The target is the bacterial large ribosomal subunit protein bL17.

Target sequence: MSDLRKLGRRTDHRNAMLRNLVQSLLENGRIITSVTRAKEAQKLAEKMITLAKRGDLHARRQALAYIYNNDVVEKLFDEYGPQYKERNGGYTRVLKMGPRRGDATEMAILELV

Starting nanobody binder, numbered sequentially along the chain: EVQLLESGGGEVQPGGSLRLSCAASGFTFSTNRMSWYRQAPGKQREWVSTINRQGDTSYAESVKGRFTISRDNAKNTLYLQMSSLRAEDTAVYYCATSLKPPSSSYGGTFYRYWGQGTLVTVKP

Co-folded model of the target and the binder:
Amino acid sequence: MSDLRKLGRRTDHRNAMLRNLVQSLLENGRIITSVTRAKEAQKLAEKMITLAKRGDLHARRQALAYIYNNDVVEKLFDEYGPQYKERNGGYTRVLKMGPRRGDATEMAILELV
Amino acid sequence: EVQLLESGGGEVQPGGSLRLSCAASGFTFSTNRMSWYRQAPGKQREWVSTINRQGDTSYAESVKGRFTISRDNAKNTLYLQMSSLRAEDTAVYYCATSLKPPSSSYGGTFYRYWGQGTLVTVKP
């Protein structure tokens, strides 16, 4: 998927970074990153949780194609799917932390609700 | 230092009730999403229930209608009221939350913190 080395190299880096952020969020429940990255990862993480709520084999295969760590996929389906079964969207929130020292990048916590 | 100290476990007859407590310290309890997990002998740890900072609750299907999670933010305590207990509820019960260590810099990593567990045994 992200191994098109001659085309889309910047996009491949961004996609790999976003996949890592989503995996870290689902693994640990909370991450710190820039506001922009947090909002992008939020959309993707909520898609993953929606797959886990369906819980069927097709949904699991889609999550396995995206998330590198199989233990995180198991957590997604065994814990988060049931956890958010009765909730329609809004599985995560972005909490702004203000600018980072050094480059003044606006930082945020992305966390599960 | 972060501490999560579970209590209230014990032996109980089928159909009985127990109330578990988790005393929390070393972090701001009221702003943290809190969960109960359990681990039966020879099995993987499984999620039981979660309460978020707004007080919204969720439950694993196997305990829905029988267990009630609650929190007392004034006492920094998480509770699990268990009723209609069955043999399959026998397990060590843990409370958990995700925190950044207090000494971490701005960009530190969040970790899952666990208590020592409290044993619940439902007799056959």

Every structure here is computed, and each verdict on binding is drawn from those modelled interfaces rather than from measurement.

Is K100L, in the binder's CDR3, deleterious to binding of the target?

Prediction: No, it is advantageous, and this variant becomes the running best. Lysine and leucine both rest against target I32, but leucine offers that hydrophobic side chain an uncharged partner, which probably suits it better. Binder F110 also gains a hydrogen bond from its backbone to target N28.

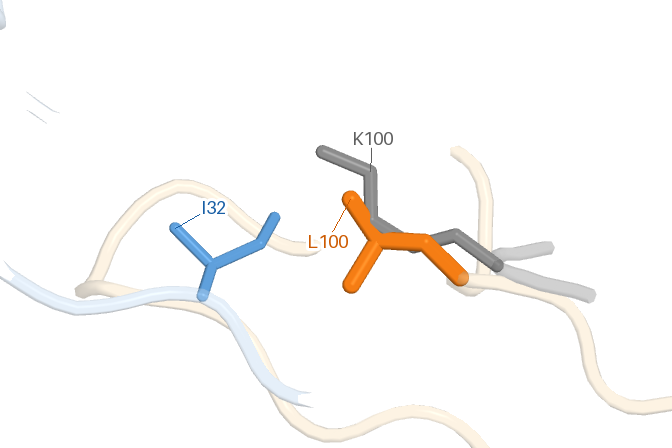
K100L beside target I32, with the old side chain in gray, the new one in orange and the target in blue. Throughout, dashed lines are the polar contacts of just the one model drawn; the text goes by what most predictions agree on, which may be fewer bonds.

Which better describes the CDR2 variant Q54P: a stronger binder than the running best, or a weaker one?

Prediction: A far weaker one. Glutamine hydrogen-bonds to target R93, whereas proline makes no consistent contact with the target. Besides removing a polar partner for the arginine, proline may force an awkward backbone shape on the loop.

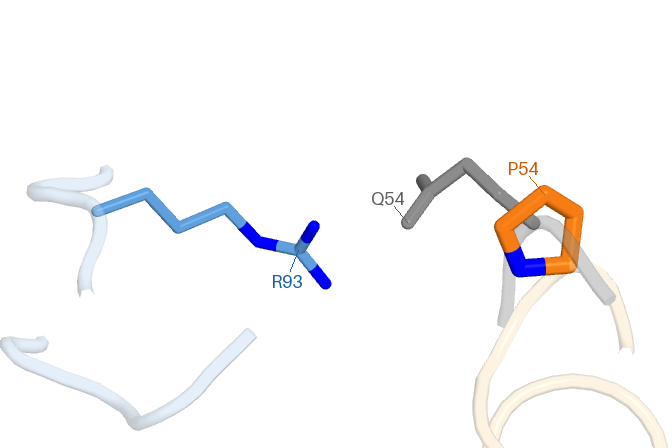
Q54P, shown with target R93.

Is F110M, in CDR3, an upgrade over the running best for binding?

Prediction: No, it is a large downgrade. Phenylalanine lies against target strand residues R30, I31, I32 and I109, and with methionine the binder can no longer be placed reliably. Methionine is hydrophobic too, so this patch seems to need something more, perhaps a broad, rigid ring.

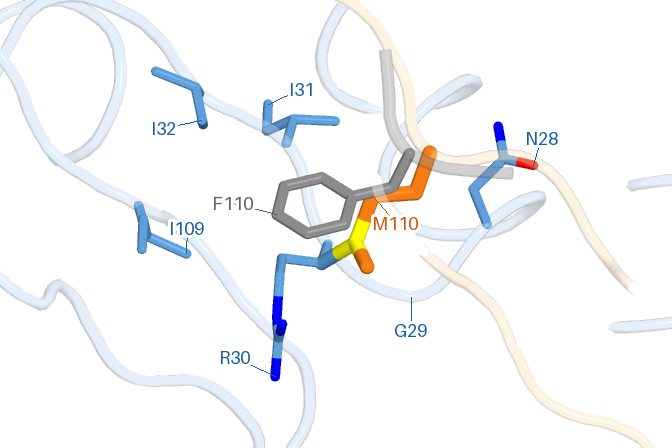
F110M among target N28, G29, R30, I31, I32 and I109.

Is binding to the target increased, decreased or unchanged by S58N, in CDR2?

Prediction: Greatly decreased. Asparagine sits against target Q83 as serine does, but binder N52 loses its contact with target V113, and the backbone of binder F110 loses its hydrogen bond to target N28. The larger side chain may nudge the whole binder out of position.

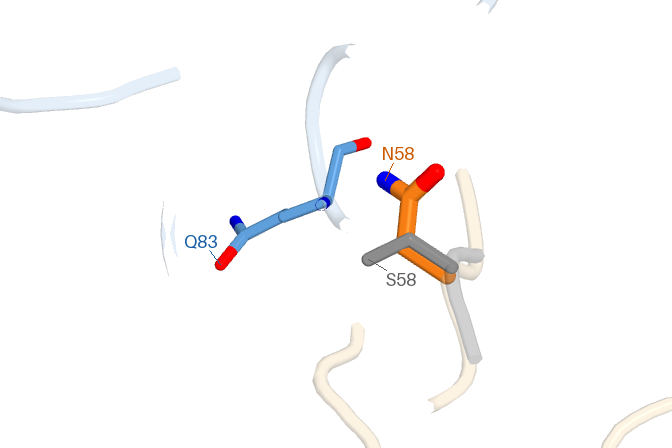
S58N next to target Q83.

Would D56R, in CDR2, make the nanobody bind any differently from the running best?

Prediction: Yes, more weakly. Aspartate forms a salt bridge with target R87, and arginine puts a like charge there instead, a plausible source of repulsion. It does reach target Y84 and hydrogen-bond to the backbone of target V113, but binder R33 loses its own bond to that backbone.

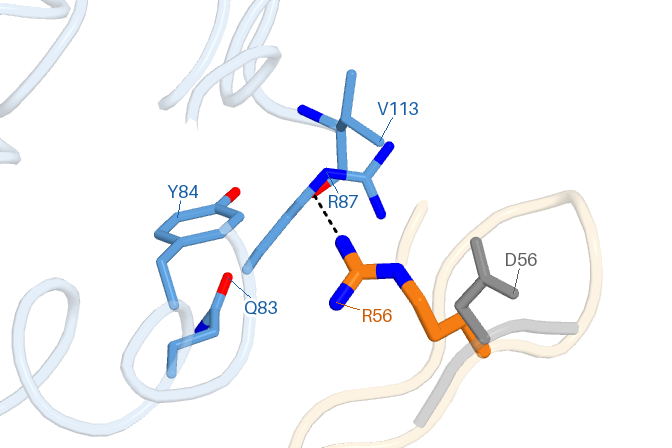
D56R with target Q83, Y84, R87 and V113.

I need a binder at least as good as the running best. Does the CDR2 variant S58E clear that bar?

Prediction: No, it falls far short. Serine fits against Q83 on a target helix, while the glutamate variant has no dependable binding position. Taken with S58N, this suggests there is little room for a larger side chain.

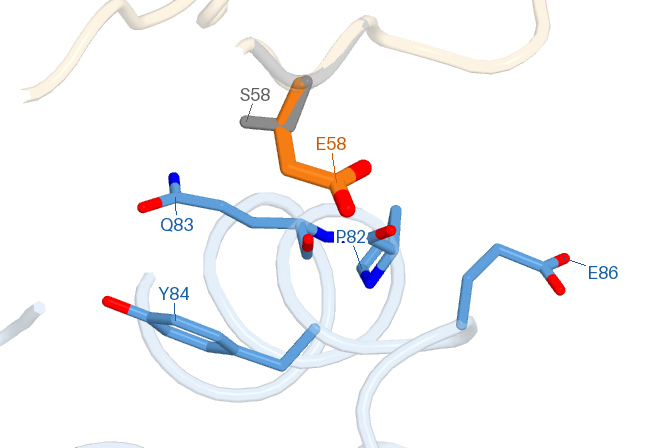
S58E, laid onto the earlier design's pose, with target P82, Q83, Y84 and E86.

Is the CDR3 mutation F110E deleterious to binding?

Prediction: Yes, severely so. The modelled complex becomes too uncertain for its contacts to be read. Glutamate removes the ring and would bring a charge to target I31, I32 and I109, where shedding its surrounding water is likely to be costly.

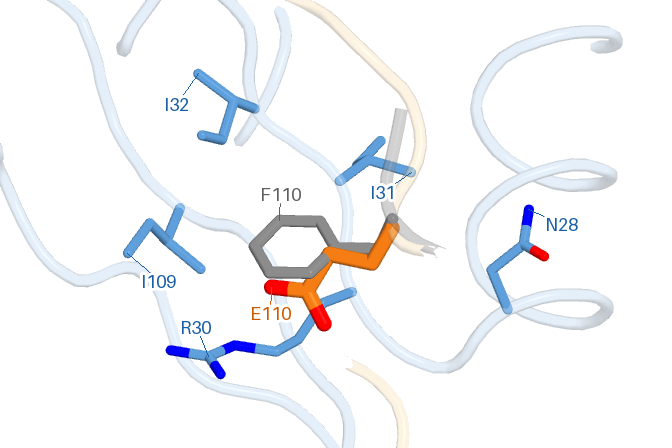
F110E with target N28, R30, I31, I32 and I109.

Is the CDR3 variant G107R a stronger binder than the running best, or a weaker one?

Prediction: Neither; it binds about equivalently, and glycine stays. Glycine only grazes target I32 and M107, and arginine finds no lasting partner. The long side chain can probably remain in solvent, where it adds little and costs little.

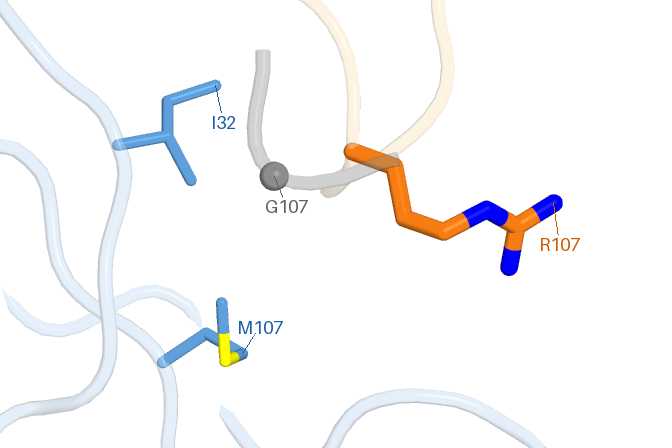
G107R, shown with target I32 and M107.

Is N32W, in CDR1, an upgrade over the running best?

Prediction: No, it is a steep downgrade. The binder's asparagine hydrogen-bonds to target R30, and with tryptophan no trustworthy arrangement of the complex emerges. The lost bond, the much greater bulk or both could be responsible.

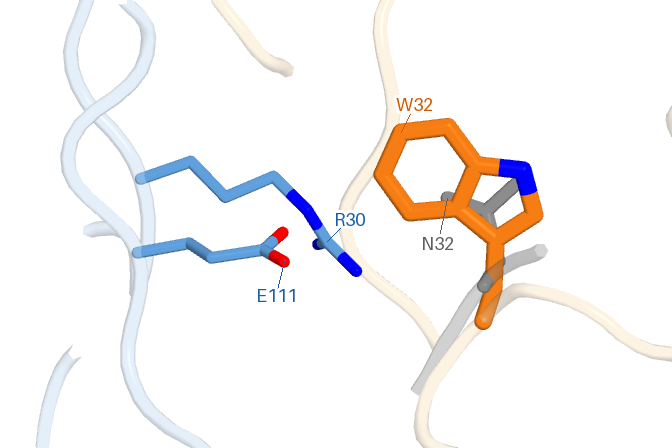
N32W with target R30 and E111.

How should the effect of F110Y, in CDR3, on binding be classified: increased, decreased or unchanged?

Prediction: Essentially unchanged, so phenylalanine is retained. Tyrosine still lies against target R30, I31 and I32, although the contact with I109 and the hydrogen bond to N28 drop away. Set beside methionine and glutamate, it points to the aromatic ring as the feature that matters.

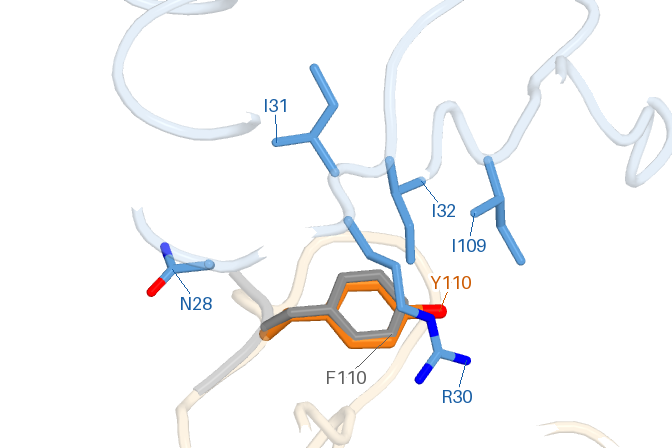
F110Y among target N28, R30, I31, I32 and I109.

Would F110L, at the same CDR3 position, leave the nanobody binding any differently from the running best?

Prediction: Yes, far more weakly. Phenylalanine's fit against target R30 and the neighbouring isoleucines gives way to a complex with no well-defined geometry. Leucine is nonpolar but shorter and branched, and it apparently cannot cover this surface as a flat ring does.

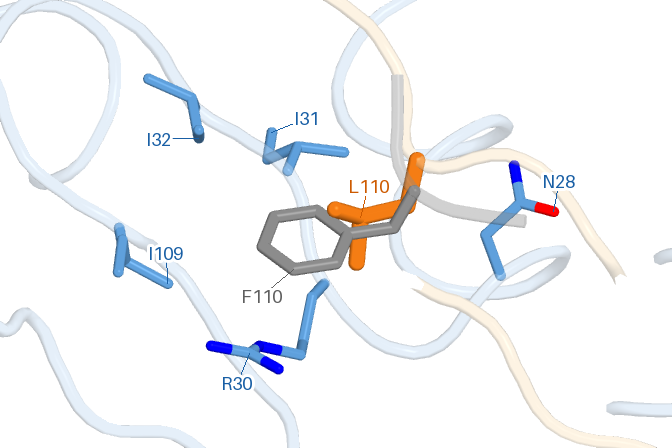
F110L, shown with target N28, R30, I31, I32 and I109.

I need binding that at least equals the running best. Does the CDR3 variant T109Y provide it?

Prediction: No, it falls short. Threonine just brushes target N28, and tyrosine settles on no target residue. Next door, binder F110 loses its backbone hydrogen bond to N28, so the added bulk may disturb how this stretch of the loop sits.

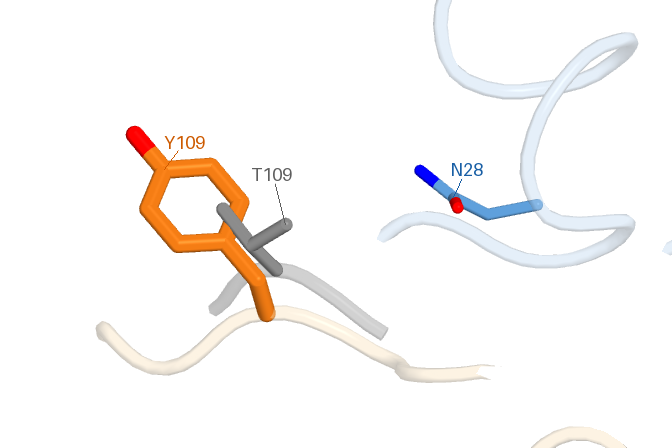
T109Y with target N28.

Is L99A, in CDR3, deleterious to binding of the target?

Prediction: No, it is highly advantageous, and it joins K100L in the running best. Leucine and alanine both make only glancing contact with target R30, so the contacts do not explain the gain. One possibility is that a smaller side chain lets the loop settle with less strain.

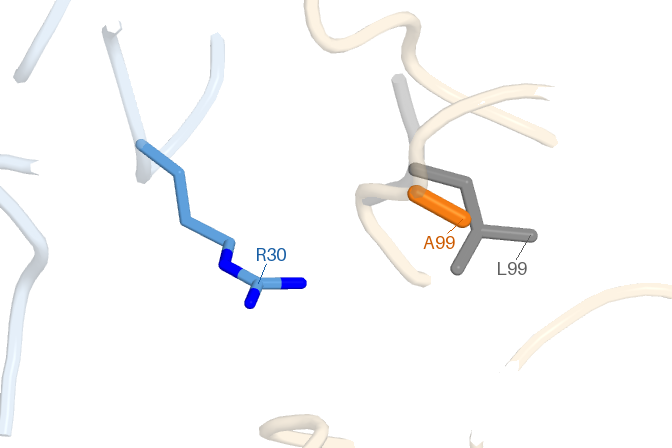
L99A beside target R30.

Which better describes the CDR2 variant Q54E: stronger than the running best, or weaker?

Prediction: Stronger, and Q54E is carried forward with L99A and K100L. Glutamate has nearly the shape of glutamine but adds a negative charge, turning the hydrogen bond with target R93 into a salt bridge. That may be especially useful because binder R53 places a positive charge near the same arginine. Binder Y106 also gains a hydrogen bond to the backbone of target P99.

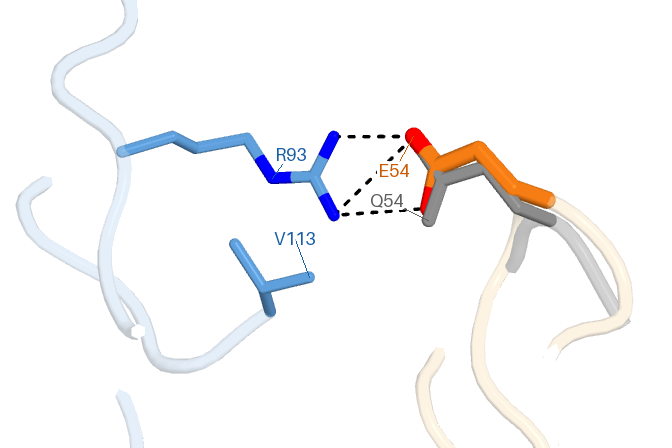
Q54E with target R93 and V113.

Is the CDR1 mutation R33F an upgrade for binding?

Prediction: No, it is a downgrade from the running best. Arginine hydrogen-bonds to target Q83, Y84 and the backbone of V113 while leaning on L112. Phenylalanine cannot make those bonds and lies against target G29 and R30 instead. Binder R53 gains a salt bridge with target E111, but that seems too little to offset the missing network and the loss of binder Y106's bond to target P99.

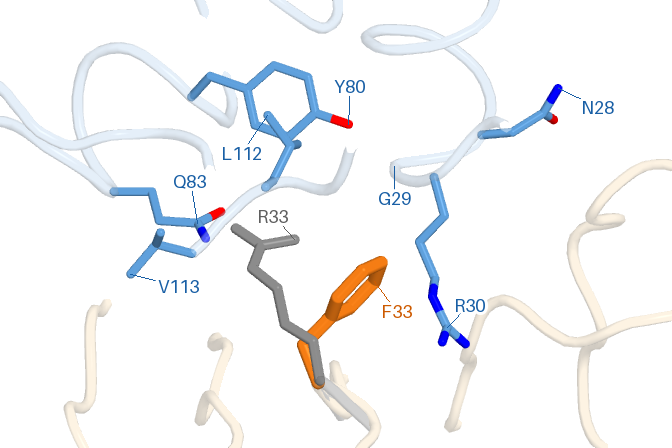
R33F among target N28, G29, R30, Y80, Q83, L112 and V113.

Does S98T, in CDR3, leave binding increased, decreased or unchanged?

Prediction: About unchanged, and serine stays. Threonine keeps the hydroxyl that hydrogen-bonds to the backbone of target N28, along with the main-chain bond and close contact to target R30. It gains packing against N28 while binder R112 loses it, which may amount to an even trade.

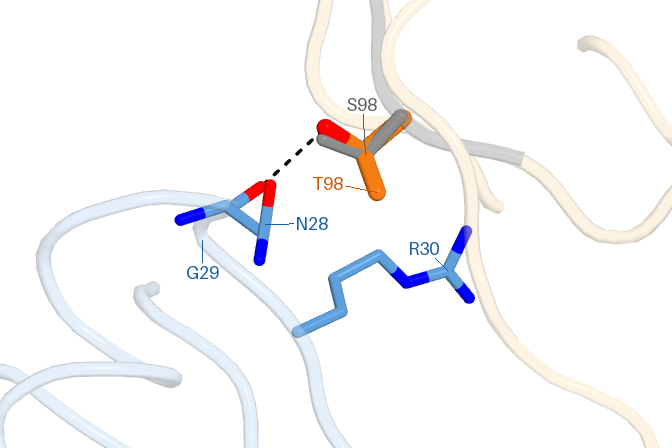
S98T beside target N28, G29 and R30.

Would the CDR2 variant D56Y bind the target any differently from the running best?

Prediction: No, essentially no differently, so aspartate remains. Tyrosine gives up the salt bridge and only skims target R87. The bridge therefore looks dispensable, and the setback with D56R more likely reflects the introduced arginine than the missing aspartate.

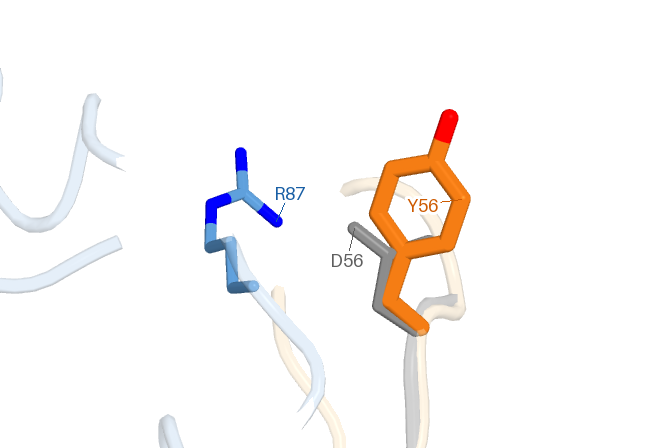
D56Y next to target R87.

I need a binder no worse than the running best. Does the CDR1 variant R33V meet that standard?

Prediction: No, it misses by a wide margin, and its placement on the target is uncertain. Valine has neither the reach nor the polar groups that let arginine bond to target Q83, Y84 and V113. As with R33F, losing that network is the likely cause.

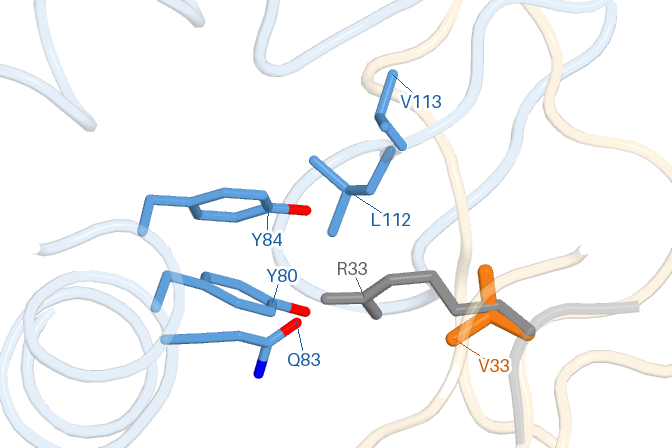
R33V, laid onto the earlier design's pose, with target Y80, Q83, Y84, L112 and V113.

Is S98Y, in CDR3, deleterious to binding?

Prediction: Yes, it is deleterious. Tyrosine keeps serine's contacts with target R30 and trades the bond to the backbone of N28 for bonds to K75 and the backbone of E27, while pressing against N28 and G29. Elsewhere, binder Y106 loses its bond to target P99 and binder R112 leaves target N28, though binder R33 picks up target V113. Making room for the ring may cost more than its new contacts return.

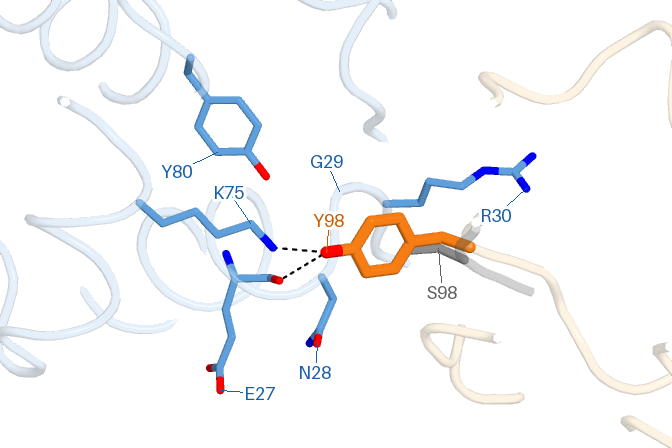
S98Y with target E27, N28, G29, R30, K75 and Y80.

The best design overall carries Q54E, L99A and K100L, and it is predicted to bind far better than the start, with a confidently modelled interface.

Final sequence: EVQLLESGGGEVQPGGSLRLSCAASGFTFSTNRMSWYRQAPGKQREWVSTINREGDTSYAESVKGRFTISRDNAKNTLYLQMSSLRAEDTAVYYCATSALPPSSSYGGTFYRYWGQGTLVTVKP

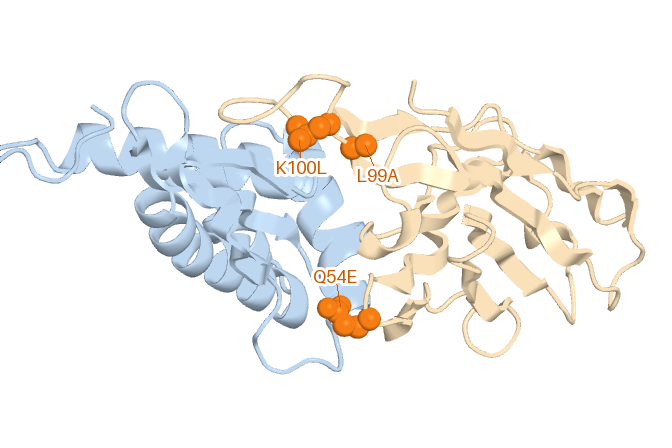
The whole final complex, with the target in pale blue, the binder in pale orange and the side chains changed by Q54E, L99A and K100L as orange spheres.

Against this target, the predictions favor a CDR3 that covers the hydrophobic strand surface. That means phenylalanine or tyrosine at binder position 110 against target R30, I31 and I32, and leucine rather than lysine at binder position 100 beside I32. Nearby, they favor small binder residues: alanine at 99, and serine or threonine at 98 to bond with the backbone of target N28.

In the binder's other loops they favor matched polar groups: N32 for target R30, R33 for target Q83, Y84 and V113, E54 for target R93, and a compact S58 against target Q83. Binder Y106 and framework residues Y37 and W47 also contact the target in the model, but no variant tests them. Binder positions 56 and 107 look more forgiving, accepting tyrosine and arginine respectively without predicted gain.

The binder changes that the predictions disfavor are a nonaromatic residue at 110, a hydrophobic replacement at 33, proline at 54, a positive charge at 56 facing target R87, larger side chains at 58, and bulky rings at 32, 98 or 109.